Mutating a minibinder against a Kordiimonadaceae exonuclease domain-containing protein

The target, an exonuclease domain-containing protein from Kordiimonadaceae: MNCYLCIDLEATSRRSGLLVEMEAIELGVVAVDESGVTIGEYQSYIKPKFTELTNYSTSIHNITQSALDSALYLPAVLREFQQWMATLPNTPTRWYSWGSYDIRQLELDAGPERWNVALNLPEHLNAKKLFQKNQLKKGRQVGLKKALNLVGCEFVGQKHSALDDARNIACLFEFFHTNERAQN

The starting binder, 66 residues long: MTDYEKQLEEYERRAEEFAEVDAEFDAIKDPSDEEQEKYDEAYDEFEYFEFQFMVYEYQYLLEQNQ

Structure prediction before any mutation:
């Protein structure tokens, strides 16, 4: 039986129009089976090395410097994440995020200019784009909260918590997940 | 012009180009598959470019504060 990951990141960030998010500081993951039933969850903070947490960033995601001071750096978090994935009934074959920002952030952080480590993740698919294609059919891509509202669901938990955001992505699984052959 | 000013101008130019594509698409009541694909490609290209500019701008502003 296949399983799949829904992943969300929180990152260091700045006030709108000045600085942007540059380094992942929280990883939230929900594993689901083929029916979208949650079969596991993983969460970790990630200690930043290349950027600094700002008061503005904390105002968005509520992640404190104290929490990050106790956290592991990305290479150790990725090893822990791999160990957690090994506890799942099957090796995940895809991971989803709401948009492409999360994969680009991970590629930046793990890339040769930063940690230079392998992510060791399966194929990435953009759930935001798939939701637009599969559920909305035409039009613009929509944010996670709006997507939940459009299918009659309410956002659950704390916005800008990586694990809660991943849980909300997983709630939409049936609306964006398809076999790639079925999308032809 | 400074390098930052050149990169910002290029970002603003690309953002304006995407805004035109977005407005044209928004005006279509029932977009064809081809019209949808053109929009999706422009969206993906601009989103990637925007991320790259954000990385550049952050490094520039960090260096100005040292």
């Amino acid at each position: 039986m296949n399983c799949y990951l829904c992943i969300d990141l929180e990152a260091t960030s700045r006030r709108s129009g000045l600085l942007v998010e540059m380094e992942a500081i929280e990883l939230g993951v929900v594993a689901v089976d083929e029916s979208g039933v949650t079969i596991g969850e993983y969460q970790s903070y990630i200690k930043p090395k290349f950027t600094e947490l700002t008061n503005y960033s904390t105002s968005i995601h509520n992640i404190t410097q104290s929490a990050l001071d106790s956290a592991l750096y990305l290479p150790a978090v990725l090893r822990e994440f791999q160990q957690w994935m090994a506890t799942l009934p099957n090796t995940p074959t895809r991971w989803y995020s709401w948009g492409s920002y999360d994969i680009r952030q991970l590629e930046l952080d793990a890339g040769p200019e930063r940690w230079n480590v392998a992510l060791n993740l399966p194929e990435h698919l953009n759930a935001k784009k798939l939701f637009q294609k599969n559920q909305l059919k035409k039009g613009r891509q929509v944010g996670l909260k709006k997507a939940l509202n459009l299918v009659g669901c309410e956002f659950v938990g704390q916005k800008h918590s990586a694990l809660d955001d991943a849980r909300n992505i997983a709630c939409l699984f049936e609306f964006f997940h398809t076999n790639e052959r079925a999308q032809n | 012009m400074t390098d930052y000013e050149k990169q910002l101008e290029e970002y603003e130019r690309r953002a304006e180009e995407f805004a035109e594509v977005d407005a044209e698409f928004d005006a279509i009541k029932d977009p064809s598959d081809e019209e949808q694909e053109k929009y999706d490609e422009a969206y993906d290209e601009f989103e990637y470019f925007e991320f790259q500019f954000m990385v550049y701008e952050y490094q520039y502003l960090l260096e100005q504060n040292q």

The site runs from the target's nonpolar Leu18, Leu19 and Val20, past Arg104, Leu108 and Glu113, to a basic stretch with Lys129, Lys133 and a loop carrying Lys138 and Arg140. The binder has two helices joined by a loop, and the second makes most of the starting contacts. All structures and binding outcomes here are predictions from modelled complexes, not measurements. Each round mutates the template, meaning the best binder so far, and is compared with it.

Round 1 makes Asp3Glu, Asp26Ala, Asp30Glu and Gln59Lys, and predicted affinity increases. On the second helix, Gln59 only grazes target Arg114, whereas Lys59 forms a salt bridge with target Glu113, a plausible source of the gain. On the first helix, Ala26 gives up the aspartate's salt bridge to target Arg140 but still rests against it. Positions 3 and 30 have no lasting contact. All four mutations enter the template.

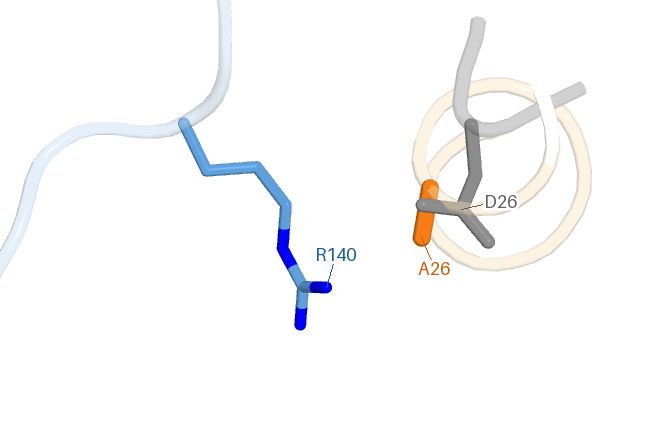
Asp26Ala beside target Arg140, with the old side chain gray, the new one orange and the target blue. The close-ups each come from a single predicted structure, whose polar contacts are dashed; a bond that most other predictions lack is treated as absent in the text.

Round 2 brings Tyr58Leu and Leu62Lys, and the modelled interaction gets much stronger. Tyr58 lies against target Glu21 and hydrogen-bonds to target Arg114; the smaller leucine nestles among the target's Val20, Glu113 and Arg114. Leu62 has no steady partner, but Lys62 pairs with target Glu113. Elsewhere, Tyr11 reaches target Leu19, Met54 meets target Leu108, and Glu50 forms a salt bridge with target Arg104. Closer fit and complementary charge may both contribute, and both mutations are kept.

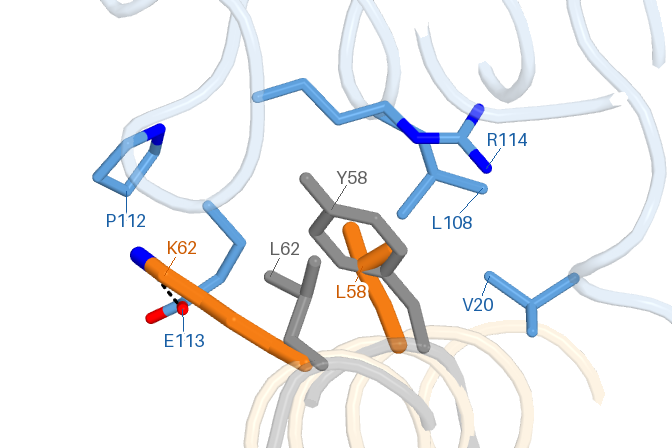
Tyr58Leu and Leu62Lys with target Val20, Leu108, Pro112, Glu113 and Arg114.

In round 3, Pro31Met with Asp44Asn scores far below the template. No reliable binding pose emerges. In the template, Pro31 in the binder's loop lies against target Lys138 and hydrogen-bonds to it through the backbone, while Asp44 pairs with target Lys129. Methionine may loosen the loop and asparagine removes a charge, so either could be responsible.

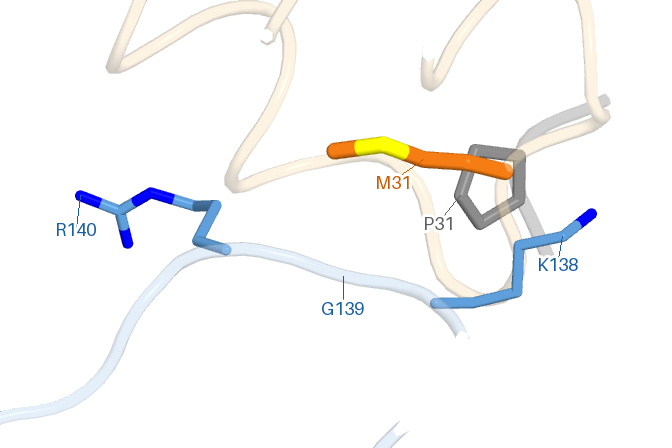
Pro31Met near target Lys138, Gly139 and Arg140.

Round 4 combines Tyr4Phe, Val21Ile, Glu50Asp and Glu57Ala, which together are predicted to be very harmful. The binder shifts. Ala57 touches target Leu19 but cannot replace the glutamate's hydrogen bonds to the backbone of target Leu19 and Val20. Asp50 trades the salt bridge with target Arg104 for a hydrogen bond to target Tyr101, and Phe4 loses the tyrosine's contact with target Leu18. Position 21 stays out of contact. Several anchors go at once, so none can take the blame alone.

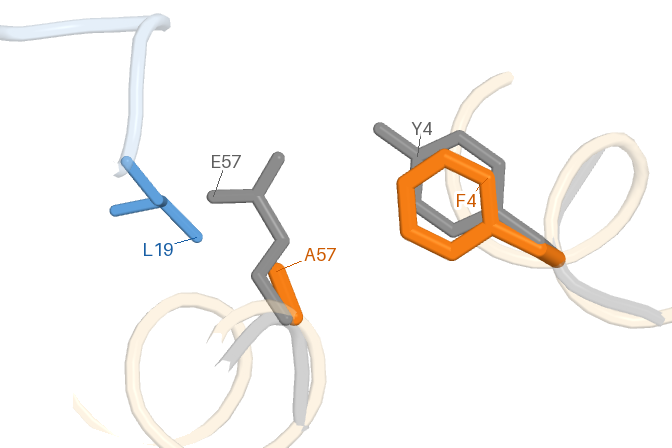
Glu57Ala and Tyr4Phe with target Leu19.

With Ala26Asp, Glu30Asp, Met54Asn and Leu58Glu in round 5, predicted affinity decreases sharply. The binder's placement becomes uncertain. The first two mutations simply restore starting residues. The others put polar groups where Met54 covers target Leu19 and Leu108 and where Leu58 sits beside target Val20 and Glu113. Glu58 is a reasonable suspect, since it could repel that target glutamate.

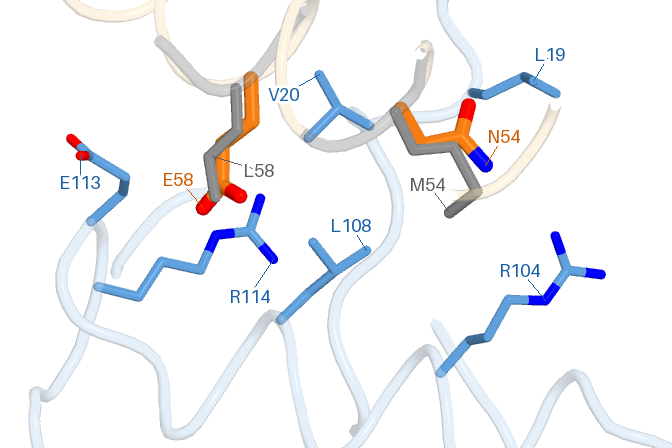
Leu58Glu and Met54Asn, overlaid on the template's pose, with target Leu19, Val20, Arg104, Leu108, Glu113 and Arg114.

Round 6 introduces Phe51Lys and Leu61Glu, a pair predicted to be strongly deleterious. Again there is no dependable pose. In the template, Phe51 lies on target Arg104 and Leu108, and Leu61 covers target Leu18 and Val20. Charged side chains are costly to bury against nonpolar surfaces, and Lys51 would also face a like charge.

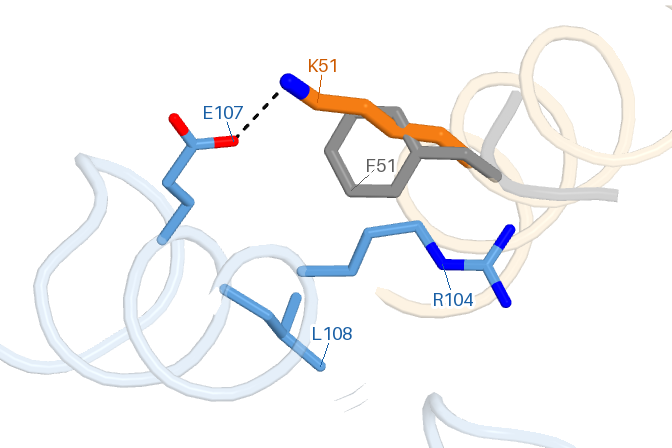
Phe51Lys near target Arg104, Glu107 and Leu108.

Round 7 tries Tyr43His, Phe53Tyr and Leu58Phe, and the modelled interaction gets weaker. His43 hardly reaches target Gln141, which the tyrosine leans on, and Tyr53 loses the phenylalanine's contact with target Leu19. Phe58 leaves the leucine's niche for target Thr51, suggesting that a ring fits poorly there. Glu47 and Glu50 also lose their bonds to target Ser100 and Arg104, respectively.

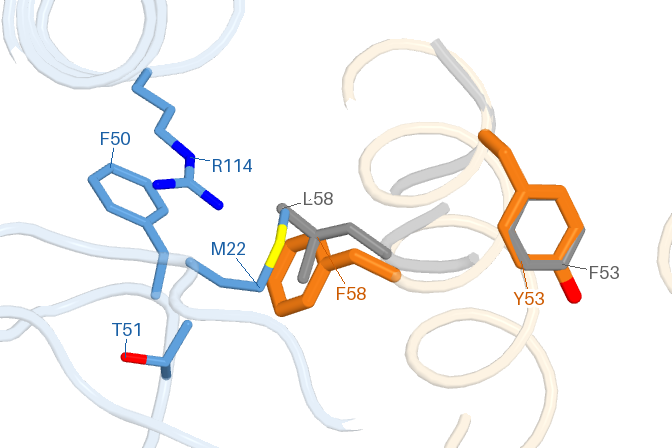
Leu58Phe and Phe53Tyr with target Met22, Phe50, Thr51 and Arg114.

For round 8, Glu16Ala and Met54Asn score below the template. Position 16 makes no steady contact either way. Asn54 abandons the methionine's partners, target Leu19 and Leu108, to touch target Met22 and hydrogen-bond to target Arg14. The pose moves, and Tyr11, Ala26 and Glu47 lose contacts, which the new interactions apparently do not repay.

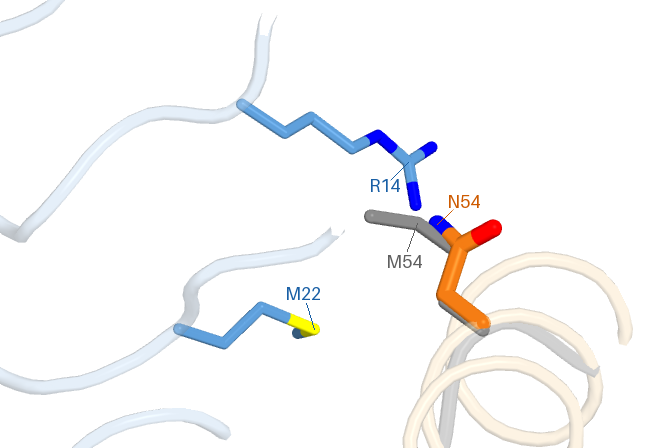
Met54Asn with target Arg14 and Met22.

Round 9 pairs Asp22Lys with Pro31Tyr, and predicted affinity falls steeply. The model finds no convincing pose. Asp22, on the first helix, forms a salt bridge with target Arg140 in the template, so lysine would turn attraction into repulsion. Losing the loop's proline may add to the cost.

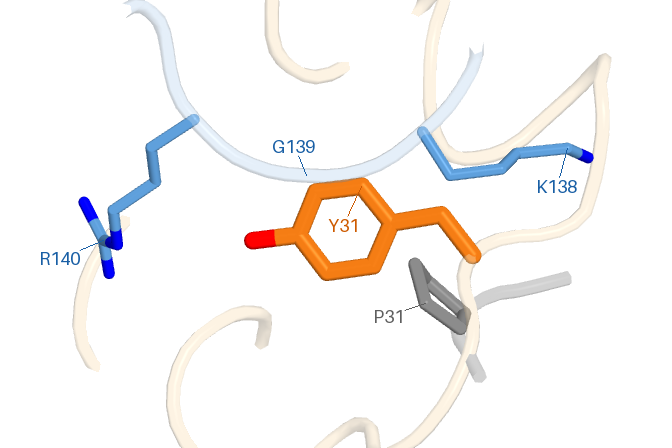
Pro31Tyr near target Lys138, Gly139 and Arg140.

Tyr4Phe and Asp33Glu, in round 10, are predicted to be very harmful. Phe4 again lacks the tyrosine's contact with target Leu18. At the start of the second helix, Asp33 has a salt bridge to target Lys138, which the longer Glu33 only brushes. Keeping the charge evidently need not keep the geometry, though these small changes do not fully explain so large a drop.

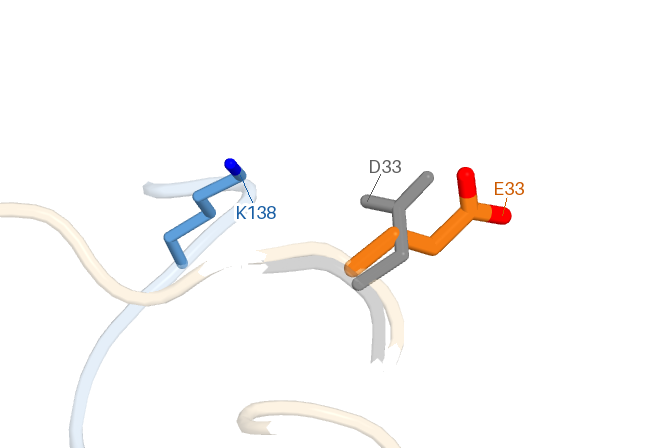
Asp33Glu beside target Lys138.

Round 11 puts Pro31Tyr with Leu61His, and the modelled interaction gets much weaker. Tyr31 keeps the backbone hydrogen bond to target Lys138 but lies against target Gly139, while Phe25 loses its hold on target Gly139 and Arg140. The bulky ring may be displacing its neighbour. Meanwhile, His61 retains the leucine's contact with target Val20 but not with target Leu18.

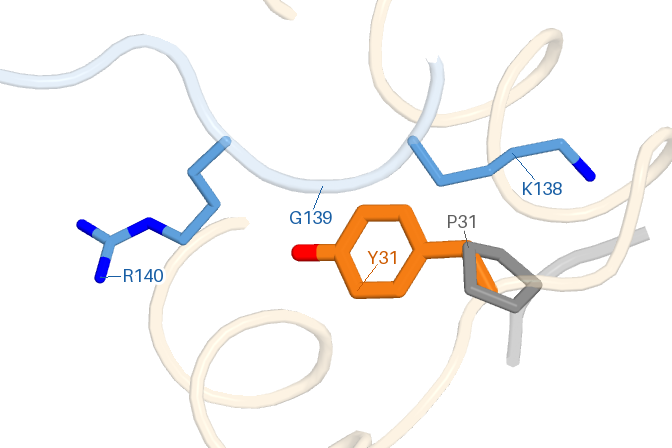
Pro31Tyr alongside target Lys138, Gly139 and Arg140.

In round 12, Tyr4Met and Glu50Asp lower predicted affinity. Met4 makes no steady contact with target Leu18, and the shorter Asp50 no longer bridges to target Arg104. Tyr11 and Met54 also slip off target Leu19, and Glu57 off target Leu18, hinting that this end of the interface has loosened.

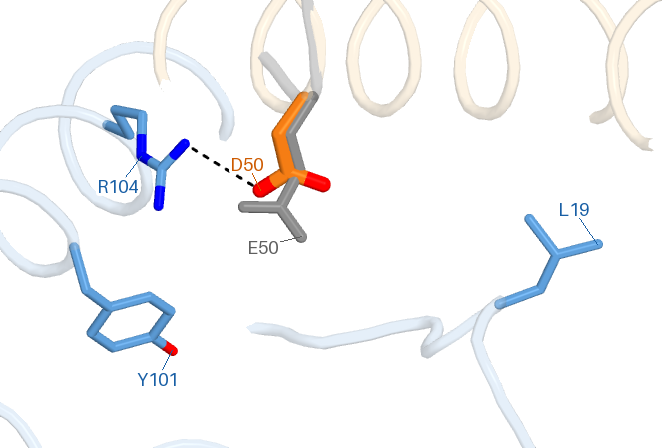
Glu50Asp with target Leu19, Tyr101 and Arg104.

Round 13 combines Met54Asn and Glu57Ala, and the pair is predicted to be beneficial. Asn54 now sits against target Leu19 and Val20 and takes over the hydrogen bonds that Glu57 made to their backbone, while Ala57 rests on target Val20. Each mutation has appeared in poorer variants without the other. A likely reading is that alanine vacates the spot and asparagine fills it, with an amide well suited to bonding backbone. Tyr11 moves to target Leu18, and Glu50 loses its salt bridge. This becomes the template.

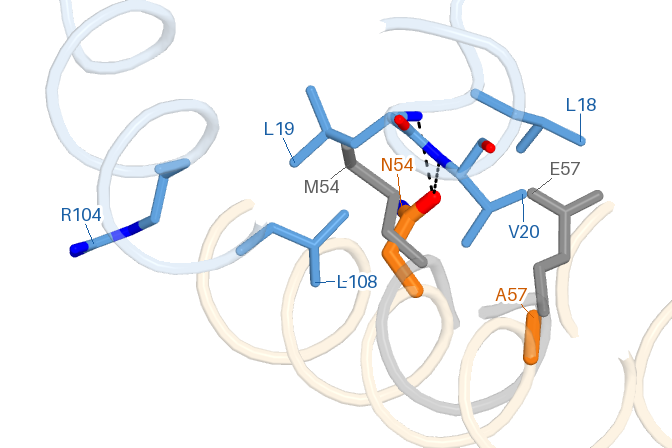
Met54Asn and Glu57Ala with target Leu18, Leu19, Val20, Arg104 and Leu108.

Round 14 makes Phe46Trp, Glu50Asp and Leu58Ala, and the variant scores above the template. Positions 46 and 50 have no steady contact before or after, so shortening Glu50 now sacrifices no salt bridge. Ala58 touches only target Glu113, giving up the leucine's contacts with target Val20, Leu108 and Arg114. The contacts do not explain the gain. All three mutations are carried forward.

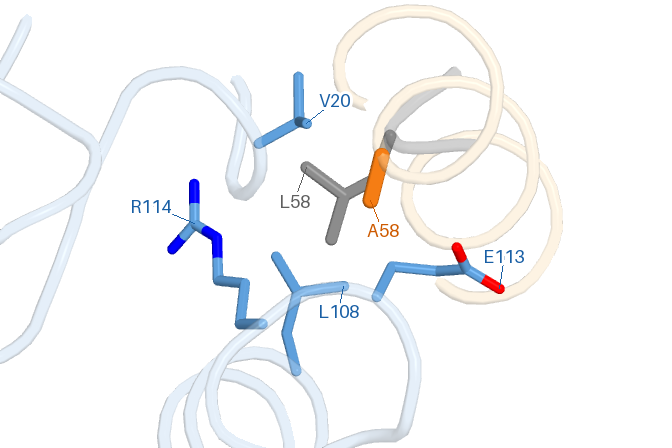
Leu58Ala with target Val20, Leu108, Glu113 and Arg114.

Round 15 tests Phe25Ser, Gln36Glu and Ala57Val, and predicted affinity decreases greatly. Phe25 spreads over target Gly139 and Arg140, whereas serine scarcely reaches the arginine. Glu36 preserves the glutamine's contacts with target Lys138 and Gly139, and Val57 still touches target Val20. Losing the ring is the most visible explanation, although Ala26, Tyr43 and Leu61 lose contacts too.

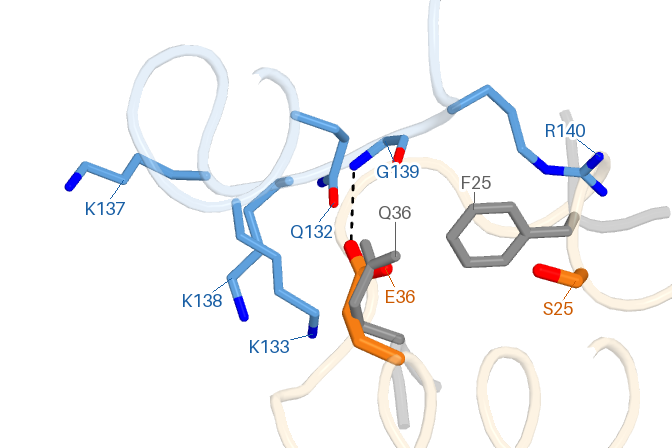
Gln36Glu and Phe25Ser with target Gln132, Lys133 and the Lys137 to Arg140 loop.

Glu9Ala and Ala15Lys, both on the first helix, are predicted to be neutral in round 16. Position 9 stays clear of the target. Lys15 adds a hydrogen bond to the backbone of target Ser16, perhaps too exposed to water to be worth much. The template is unchanged.

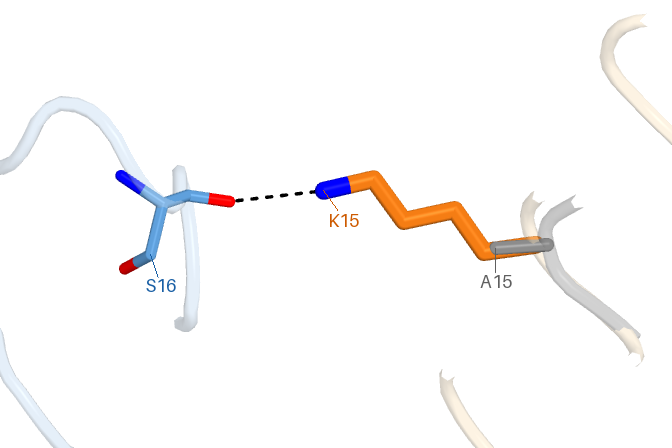
Ala15Lys beside target Ser16.

Round 17 makes Val21Ile and Lys38Ala, which are predicted to be harmless. Neither position has a steady contact before or after. Asp40 loses its salt bridge to target Lys133 with no evident net cost. Neither mutation is adopted.

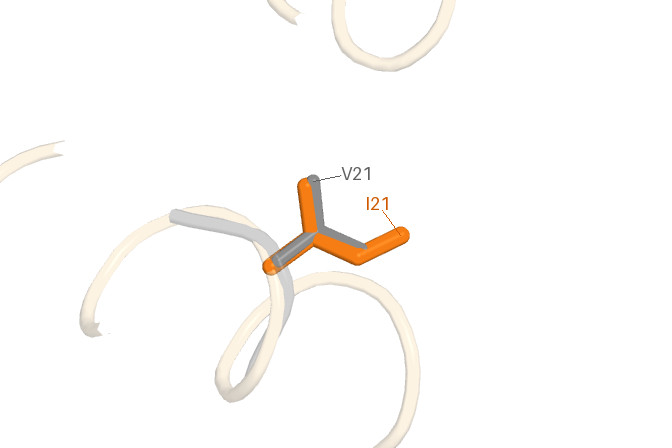
Val21Ile, with no target residue near enough to show.

The best design is therefore the one from round 14, which scores far above the start and has a confidently modelled interface. It carries Asp3Glu, Asp26Ala, Asp30Glu, Phe46Trp, Glu50Asp, Met54Asn, Glu57Ala, Tyr58Ala, Gln59Lys and Leu62Lys.

Its sequence is: MTEYEKQLEEYERRAEEFAEVDAEFAAIKEPSDEEQEKYDEAYDEWEYFDFQFNVYAAKYLKEQNQ

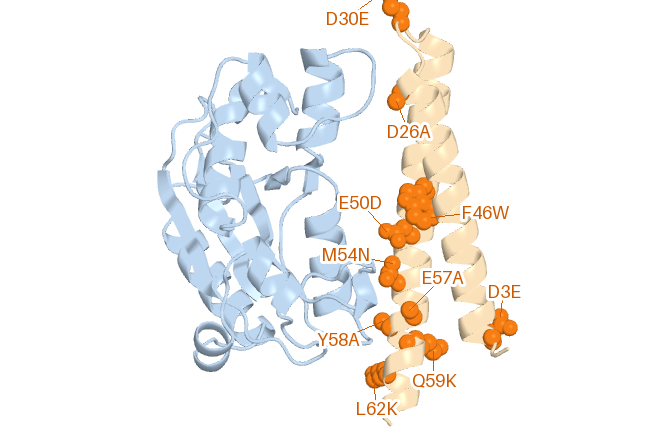
The final complex, with the target pale blue, the binder pale orange and side chains that differ from the start as orange spheres.

Because the mutations came in groups, the lessons for single positions are inferences. Along the target's basic stretch, the predictions favor acidic binder residues: Asp22 for target Arg140, Asp33 for target Lys138 and Asp44 for target Lys129. They also favor keeping Phe25, Pro31 and Tyr43 against the target loop from Lys138 to Gln141. Across the rest of the site, they favor aromatic Phe51 on target Arg104, nonpolar Leu61 on target Val20, and Asn54 bonding to the backbone of target Leu19 and Val20 with a small Ala57 beside it. Near target Glu113, the preference is for lysines at binder positions 59 and 62, and alanine or leucine at 58.

The predictions argue against reversing or removing the binder's charges at 22 and 44, charging 51 or 61, and placing a ring or an acid at 58. They also discourage replacing Tyr4, Phe25 or Pro31, and changing 54 or 57 in a way that leaves the target's Leu19 and Val20 backbone without a hydrogen-bond partner.